The target is an anti-sigma factor antagonist from Actinomycetes.

Target sequence: MIEALGQEHDGRASGMTLHEEPERSRVVVYGEIDLAVRQEAGPLCQALAQRALPVVIDATDVEFVDSAGMSVLVRIARDAEAGGYSVVLQHAPWMLKELLTITGVDQLLPFAEGESTPQHPTSPPADAAGD

Starting minibinder: PSFEEALERFRKLLASFAAEGVELDREEARERLYSAVREIIRAGRRAGISSDEVILAIADTLSEIYRSGASQEFVRVLMRIVKEALQQQ

Structure prediction before any mutation:
Amino acid sequence: MIEALGQEHDGRASGMTLHEEPERSRVVVYGEIDLAVRQEAGPLCQALAQRALPVVIDATDVEFVDSAGMSVLVRIARDAEAGGYSVVLQHAPWMLKELLTITGVDQLLPFAEGESTPQHPTSPPADAAGD
Amino acid sequence: PSFEEALERFRKLLASFAAEGVELDREEARERLYSAVREIIRAGRRAGISSDEVILAIADTLSEIYRSGASQEFVRVLMRIVKEALQQQ
Repeated sequence: MIEALGQEHDGRASGMTLHEEPERSRVVVYGEIDLAVRQEAGPLCQALAQRALPVVIDATDVEFVDSAGMSVLVRIARDAEAGGYSVVLQHAPWMLKELLTITGVDQLLPFAEGESTPQHPTSPPADAAGD
Repeated sequence: PSFEEALERFRKLLASFAAEGVELDREEARERLYSAVREIIRAGRRAGISSDEVILAIADTLSEIYRSGASQEFVRVLMRIVKEALQQQ
């Protein structure tokens, strides 16, 4: 049994942290998700693609997001689609949900109400991927 | 008529509405928002800018209004109306 650590934010006001679990990748995002967070996202996105396991993005503590932050979420969602593994967004605050719905990113990044159980997208909500 | 000019007009409209506490569900305010969104979309198309990039620019402008301290109620209504406007395009 693996102890679930309530890994908070270790002195950082904003960021993204990857928690590698045996059957999924859990990405915790928190604070203001902007260009600074995007700057650090590359290695995390590479690790997600290498693992190719279901991804859960935990957005419980997100306070703000701009277009740079949304581009990170888009990248994670598009990488998952290309790699054939699922991604879901959990506990997103209302503002993030609205922005993702406005941009259509929610069709690539479904919202989940459940918990840590791996989810597979049964069908993409919009088969119109931007190709 | 450039894509950047259309975005700037949209930014100014939103800032004005937020500062004045405009009731966004009023017919006049809704129509101005719809018109501004339409203008951005048309300008982006003329400039060969992808639909995804146009929509992200609109979303970024909404995020700026949220960050500037506009009330949560104002932002919720604003985002709903902009989403409606985008769906009608």

None of these binders has been made or assayed, so every structure and binding effect is a prediction.

## Variant 1

F3L, R67K, Q72E and K83R together are expected to help. On binder helix 4, K83 lay against target T101 and I102; R83 keeps I102 and forms a salt bridge with target E98, plausibly the source of the gain. K67, on helix 3, preserves the arginine's salt bridge to target E32 and its contact with F64. E72 still touches target W94, and position 3 is off the interface. All four carry forward.

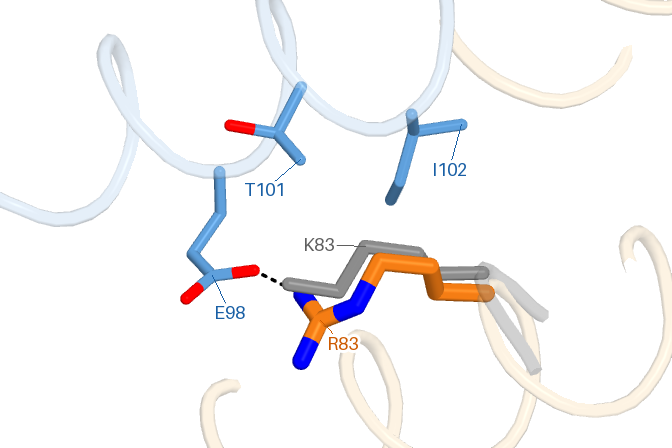
K83R near target E98, T101 and I102, with the old side chain gray, the new one orange and target residues blue. Throughout, dashed lines are the polar contacts of just the one model drawn; the text counts only contacts that most of the models share.

## Variant 2

With L56V, A59G, E72I and R76M, the design ranks far lower. No reliable complex emerges, so its contacts can't be read. In the current lead, L56 touches target S67 and T103, while E72 and R76 lie against target W94. Shortening L56 could remove packing, and glycine at 59 could destabilize helix 3.

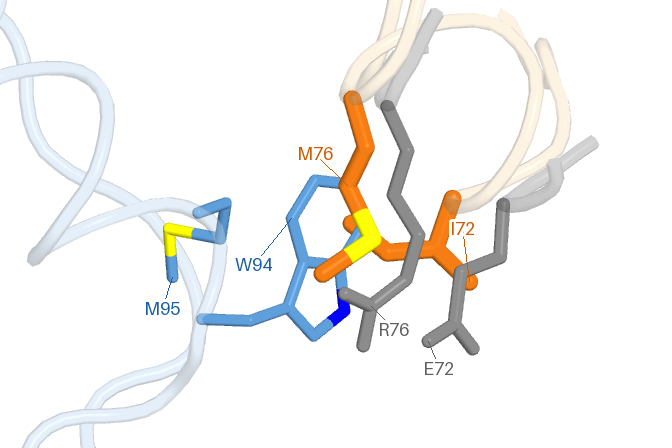
R76M and E72I overlaid on the earlier pose, beside target W94 and M95.

## Variant 3

D60R, L62K and E72L are computed to be highly unfavorable, and the binder's placement becomes uncertain. D60 had hydrogen-bonded to both the backbone and side chain of target S67, an acceptor role arginine can't fill. L62K also puts a charge near the target's hydrophobic L99 and I102. Either could be responsible.

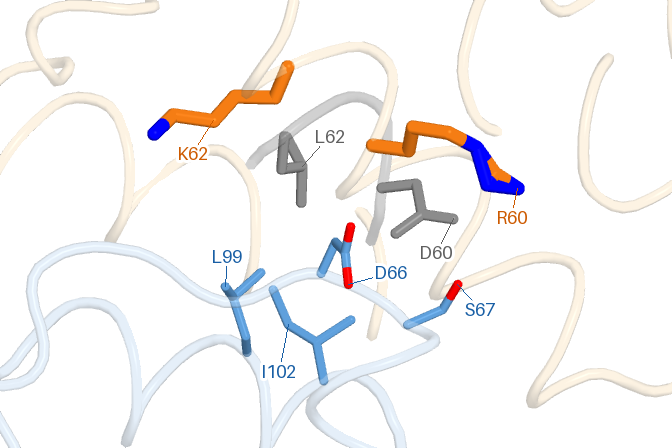
D60R and L62K overlaid on the earlier pose, near target D66, S67, L99 and I102.

## Variant 4

Combining Y34K, S63T and V75M is expected to enhance affinity. T63 keeps the serine's hydrogen bond to the backbone of target V65, though it loses contact with F64. The longer M75 reaches target M95 as well as W94. Nearby, binder Y66 picks up target F64 and binder M79 picks up M95, so fuller hydrophobic packing is a reasonable explanation. Position 34, on helix 2, makes no lasting contact. This becomes the current lead.

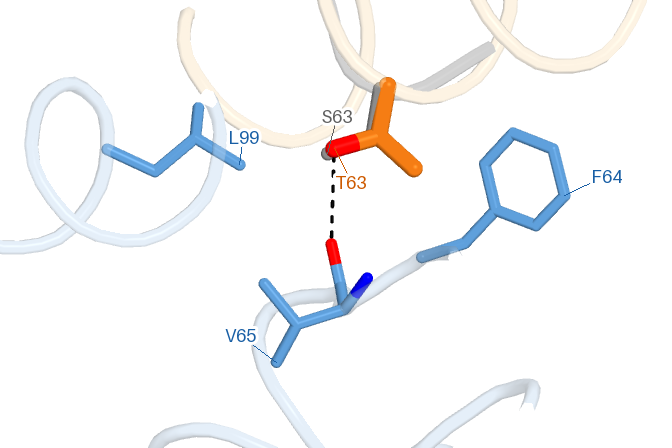
S63T beside target F64, V65 and L99, with the old binder overlaid on the new pose.

## Variant 5

I55W, Y66F and R83Y give what is expected to be a much weaker binder. W55 and F66 keep their predecessors' partners. Y83 reaches T101, H120 and P121 on the target, but gives up the E98 salt bridge. The target's proline-rich tail is probably flexible, so contacts there may be poor compensation.

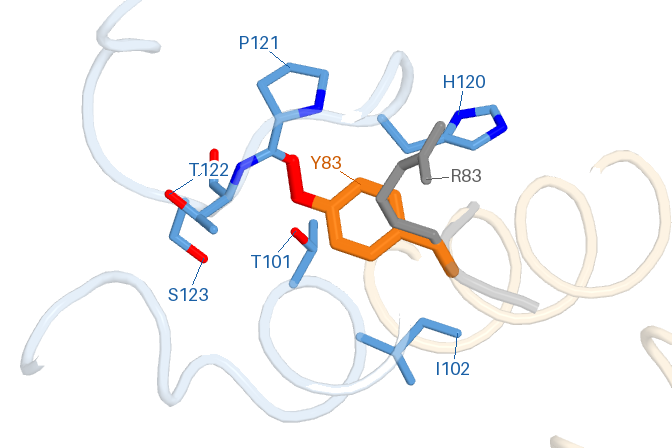
R83Y near target T101, I102, H120 and P121, with the old binder overlaid on the new pose.

## Variant 6

The set T63V, K67Y, R76Q and L86M is expected to hurt badly. V63 touches target F64 and L99 but has no hydroxyl for the V65 backbone. Y67 trades the E32 salt bridge for a hydrogen bond to the backbone of target E63. Q76 stays on target W94 and M86 closes in on I102. The lost polar anchors are the likeliest cost.

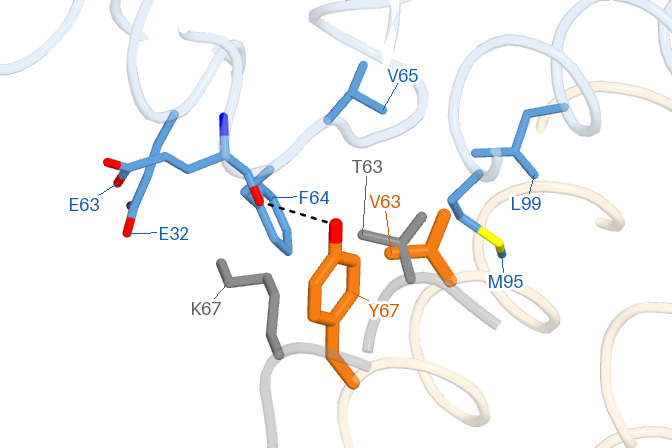
T63V and K67Y among target E32, E63, F64 and V65.

## Variant 7

L56F, Y66F and K67A rank far below the current lead. F56 leaves target S67 but reaches M70 and V105 alongside T103, which looks like useful hydrophobic coverage. Meanwhile F66 loses target W94, and A67 can't pair with E32. Those losses may outweigh whatever F56 offers.

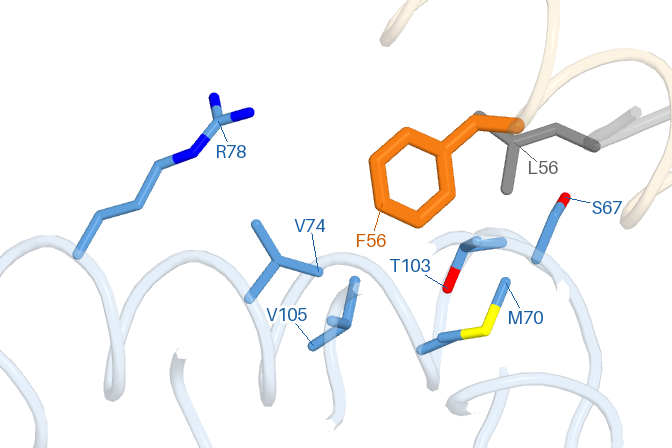
L56F near target S67, M70, T103 and V105.

## Variant 8

K34Y, T63S, M75V and R76E are expected to reduce affinity. The first three undo variant 4, and its extra packing disappears: binder V75 and M79 lose target M95, and Y66 loses F64. E76 still touches target W94, so the contacts don't show whether the charge reversal adds to the cost.

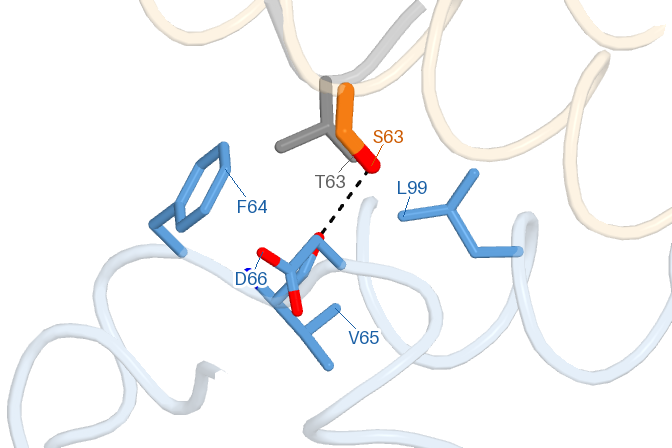
T63S beside target F64, V65 and D66.

## Variant 9

The combination of A59R, D60E, Y66Q and E72L is computed to be strongly unfavorable, with no dependable binding mode. A59 sits close to target M70, L99, I102 and T103, an awkward place for a large, charged arginine. The other substitutions alter residues that held target S67, F64, W94 and M95, so blame can't be assigned.

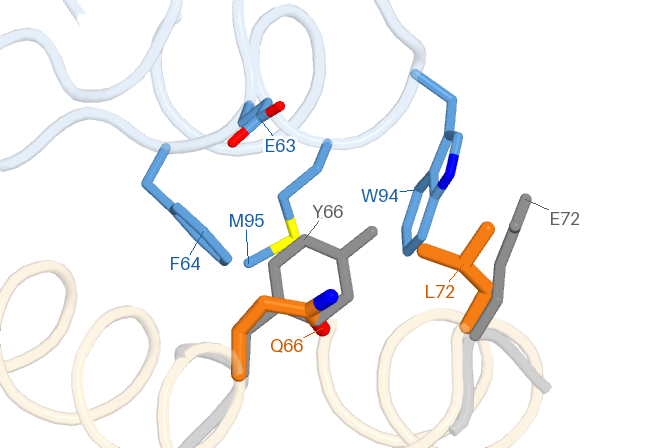
Y66Q and E72L overlaid on the earlier pose, near target F64, W94 and M95.

## Variant 10

A binder carrying D52Q, D60E, K67W and E72F is expected to be much weaker. E60 keeps its charge and a hydrogen bond to target S67, but loses the backbone bond, suggesting that aspartate's length matters. W67 touches target F64 without the E32 salt bridge, and F72 can't hydrogen-bond to W94 as E72 does. Q52 only grazes target T103.

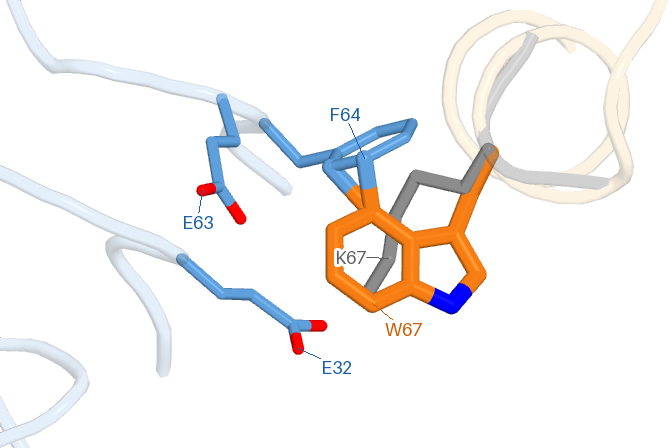
K67W near target E32, E63 and F64, with the old binder overlaid on the new pose.

## Variant 11

L62V, R76F and L86T are expected to hurt substantially. V62 loses the leucine's light contact with target M95, L99 and I102. F76 remains on target W94, and position 86 still only brushes I102. The contacts explain little here, though β-branched valine and threonine may suit these helices less well than leucine.

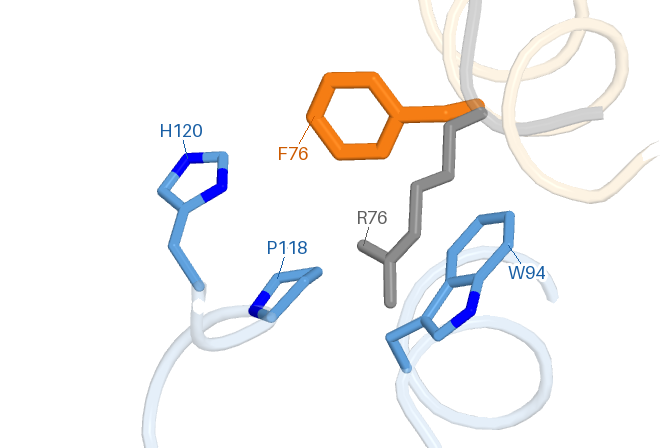
R76F near target W94, P118 and H120.

## Variant 12

With D60Y, K67N and R83N, affinity is expected to fall sharply. Each new residue still touches the target, but Y60 loses the hydrogen bonds to S67, N67 the salt bridge to E32, and N83 the one to E98. Contact alone seems a poor replacement for matched polar partners.

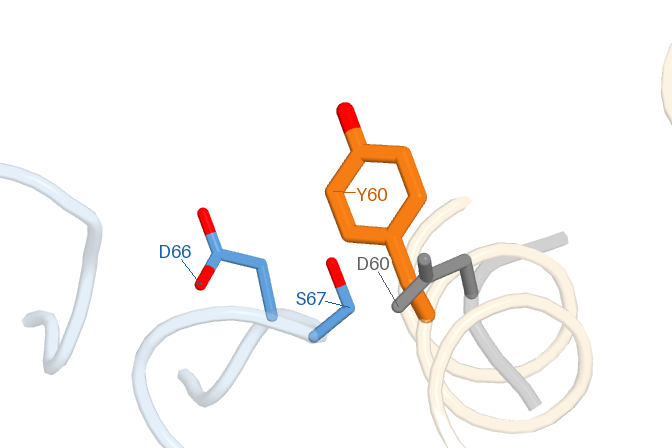
D60Y beside target D66 and S67.

## Variant 13

E27P, L56F and Y66A rank higher than the current lead. F56 retains target S67 and T103 and adds M70 and V105, spreading its ring over a largely hydrophobic patch. A66 gives up target W94 but keeps F64 and M95. Binder I55, L62 and M79 gain target I102, L99 and W94 respectively, although M75 loses M95. P27 is away from the interface.

L56F also appeared in variant 7, where K67 was removed and position 66 stayed aromatic. Either difference could matter, so F56 can't take sole credit. All three substitutions are kept.

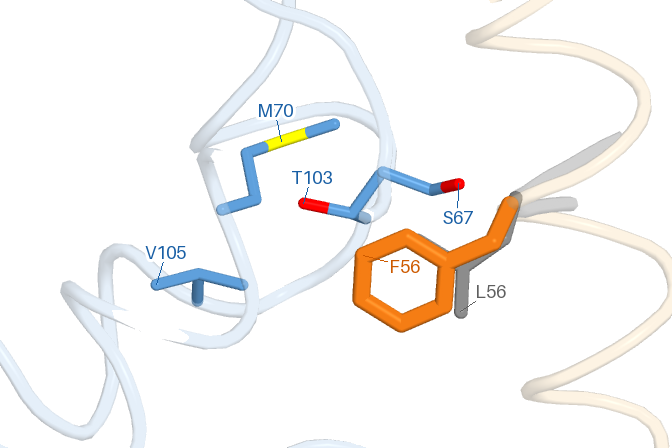
L56F among target S67, M70, T103 and V105.

## Variant 14

Introducing K67H, M75Y and R76K is computed to be very unfavorable. H67, shorter and mostly neutral, keeps target F64 but loses the E32 salt bridge. Y75 touches target W94 and M95 while binder M79 loses both, which suggests crowding. K76 stays against W94.

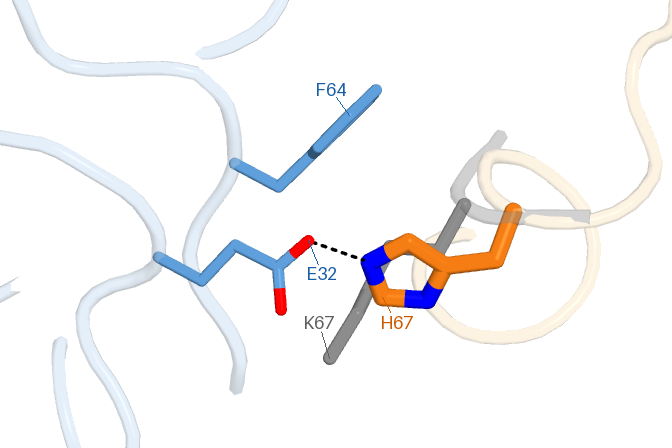
K67H near target E32 and F64, with the old binder overlaid on the new pose.

## Variant 15

D52A, F56P, D60E and E72M rank much lower. P56 abandons the hydrophobic patch, merely brushing target S67, and proline probably distorts helix 3. E60 again misses the S67 backbone and sits near the like-charged target D66. M72 lacks the hydrogen bond to target W94, while position 52 has no stable partner either way.

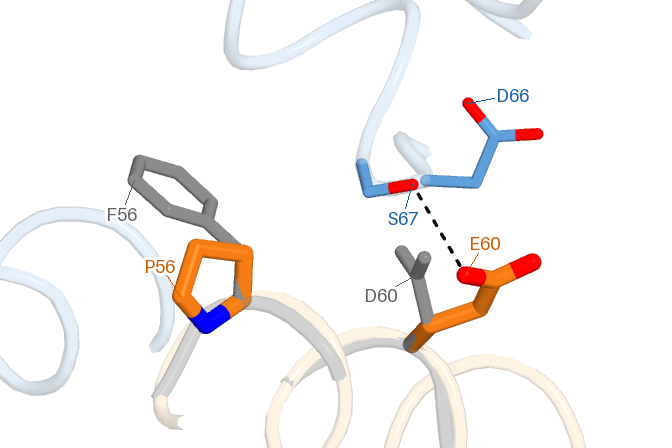
D60E and F56P near target D66 and S67, with the old binder overlaid on the new pose.

## Variant 16

Together, D60H, E72K and R76W are expected to reduce affinity greatly. H60 and K72 lose their hydrogen bonds to target S67 and W94, though W76 still touches W94. The binder shifts, and even the unchanged T63 loses the target V65 backbone, suggesting that these anchors help position the whole interface.

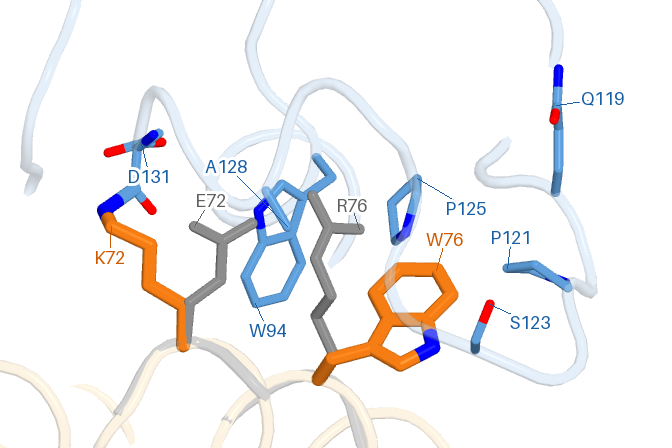
R76W and E72K near target W94, Q119 and P121, with the old binder overlaid on the new pose.

## Variant 17

The outcome of T63W, A66M and L86M is expected to be a far weaker binder. W63 spreads across target E32, F64 and D66 but forfeits the V65 hydrogen bond, and M66 loses target M95. Binder L62 and M75 lose target L99 and W94, so the added bulk may prop the surfaces apart, despite M86 reaching I102.

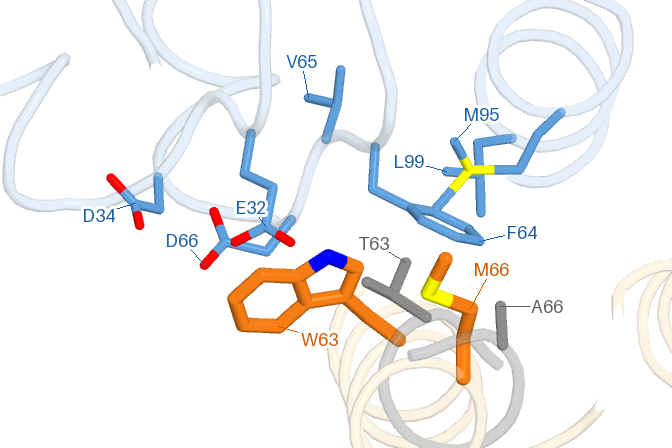
T63W and A66M near target E32, F64, V65, D66 and M95.

## Variant 18

D52E, A66E and R76H are computed to be roughly neutral. E66 keeps target F64 and M95, H76 keeps W94, and E52 has no lasting partner. Packing is reshuffled, with gains at binder M75 and L86 and losses at I55, L62 and M79, but the polar anchors survive. The current lead stays.

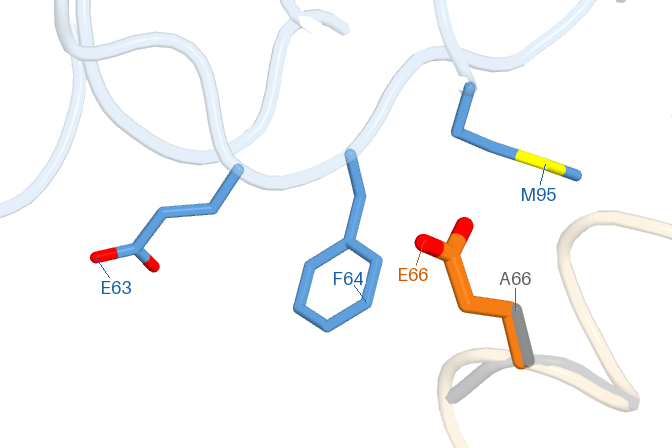
A66E beside target E63, F64 and M95.

## What the predictions favor

The best design is variant 13, which includes the substitutions from variants 1 and 4 and is expected to be a much stronger binder than the start.

Final sequence: PSLEEALERFRKLLASFAAEGVELDRPEARERLKSAVREIIRAGRRAGISSDEVIFAIADTLTEIAKSGASEEFMRVLMRIVREALQQQ

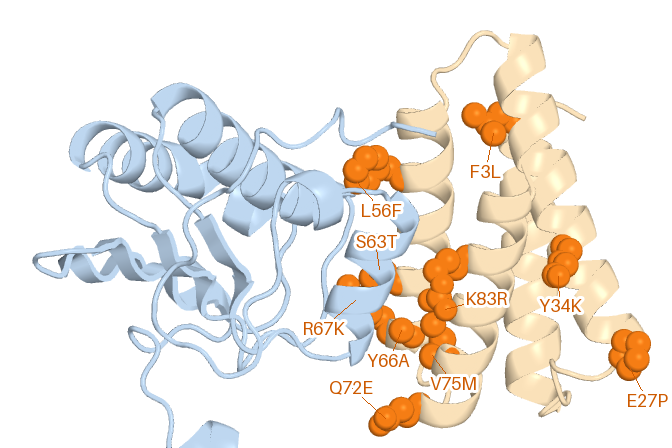
The final complex, with the target pale blue, the binder pale orange and side chains that differ from the start as orange spheres.

Binder helices 3 and 4 carry the interface. Substitutions always came in groups, so the preferences for single positions are inferences.

The clearest are aspartate at 60, hydrogen-bonded to target S67, and a positive charge at 67, paired with target E32. Every variant that replaced D60 or K67 ranks far lower. The predictions also favor a small hydroxyl side chain at 63 for the target V65 backbone, arginine at 83 for E98, and glutamate at 72 beside W94.

Between these anchors, the target appears to want hydrophobic side chains: I55 against I102 and T103, F56 over M70 and V105, L62 against L99, and M75 and M79 around W94. Binder positions 66 and 76 tolerate some variety, and 66 need not be aromatic. Avoid proline or glycine in the middle of helix 3, positive charges at 59 and 62, and bulky rings that gain contact at the expense of a hydrogen bond or salt bridge.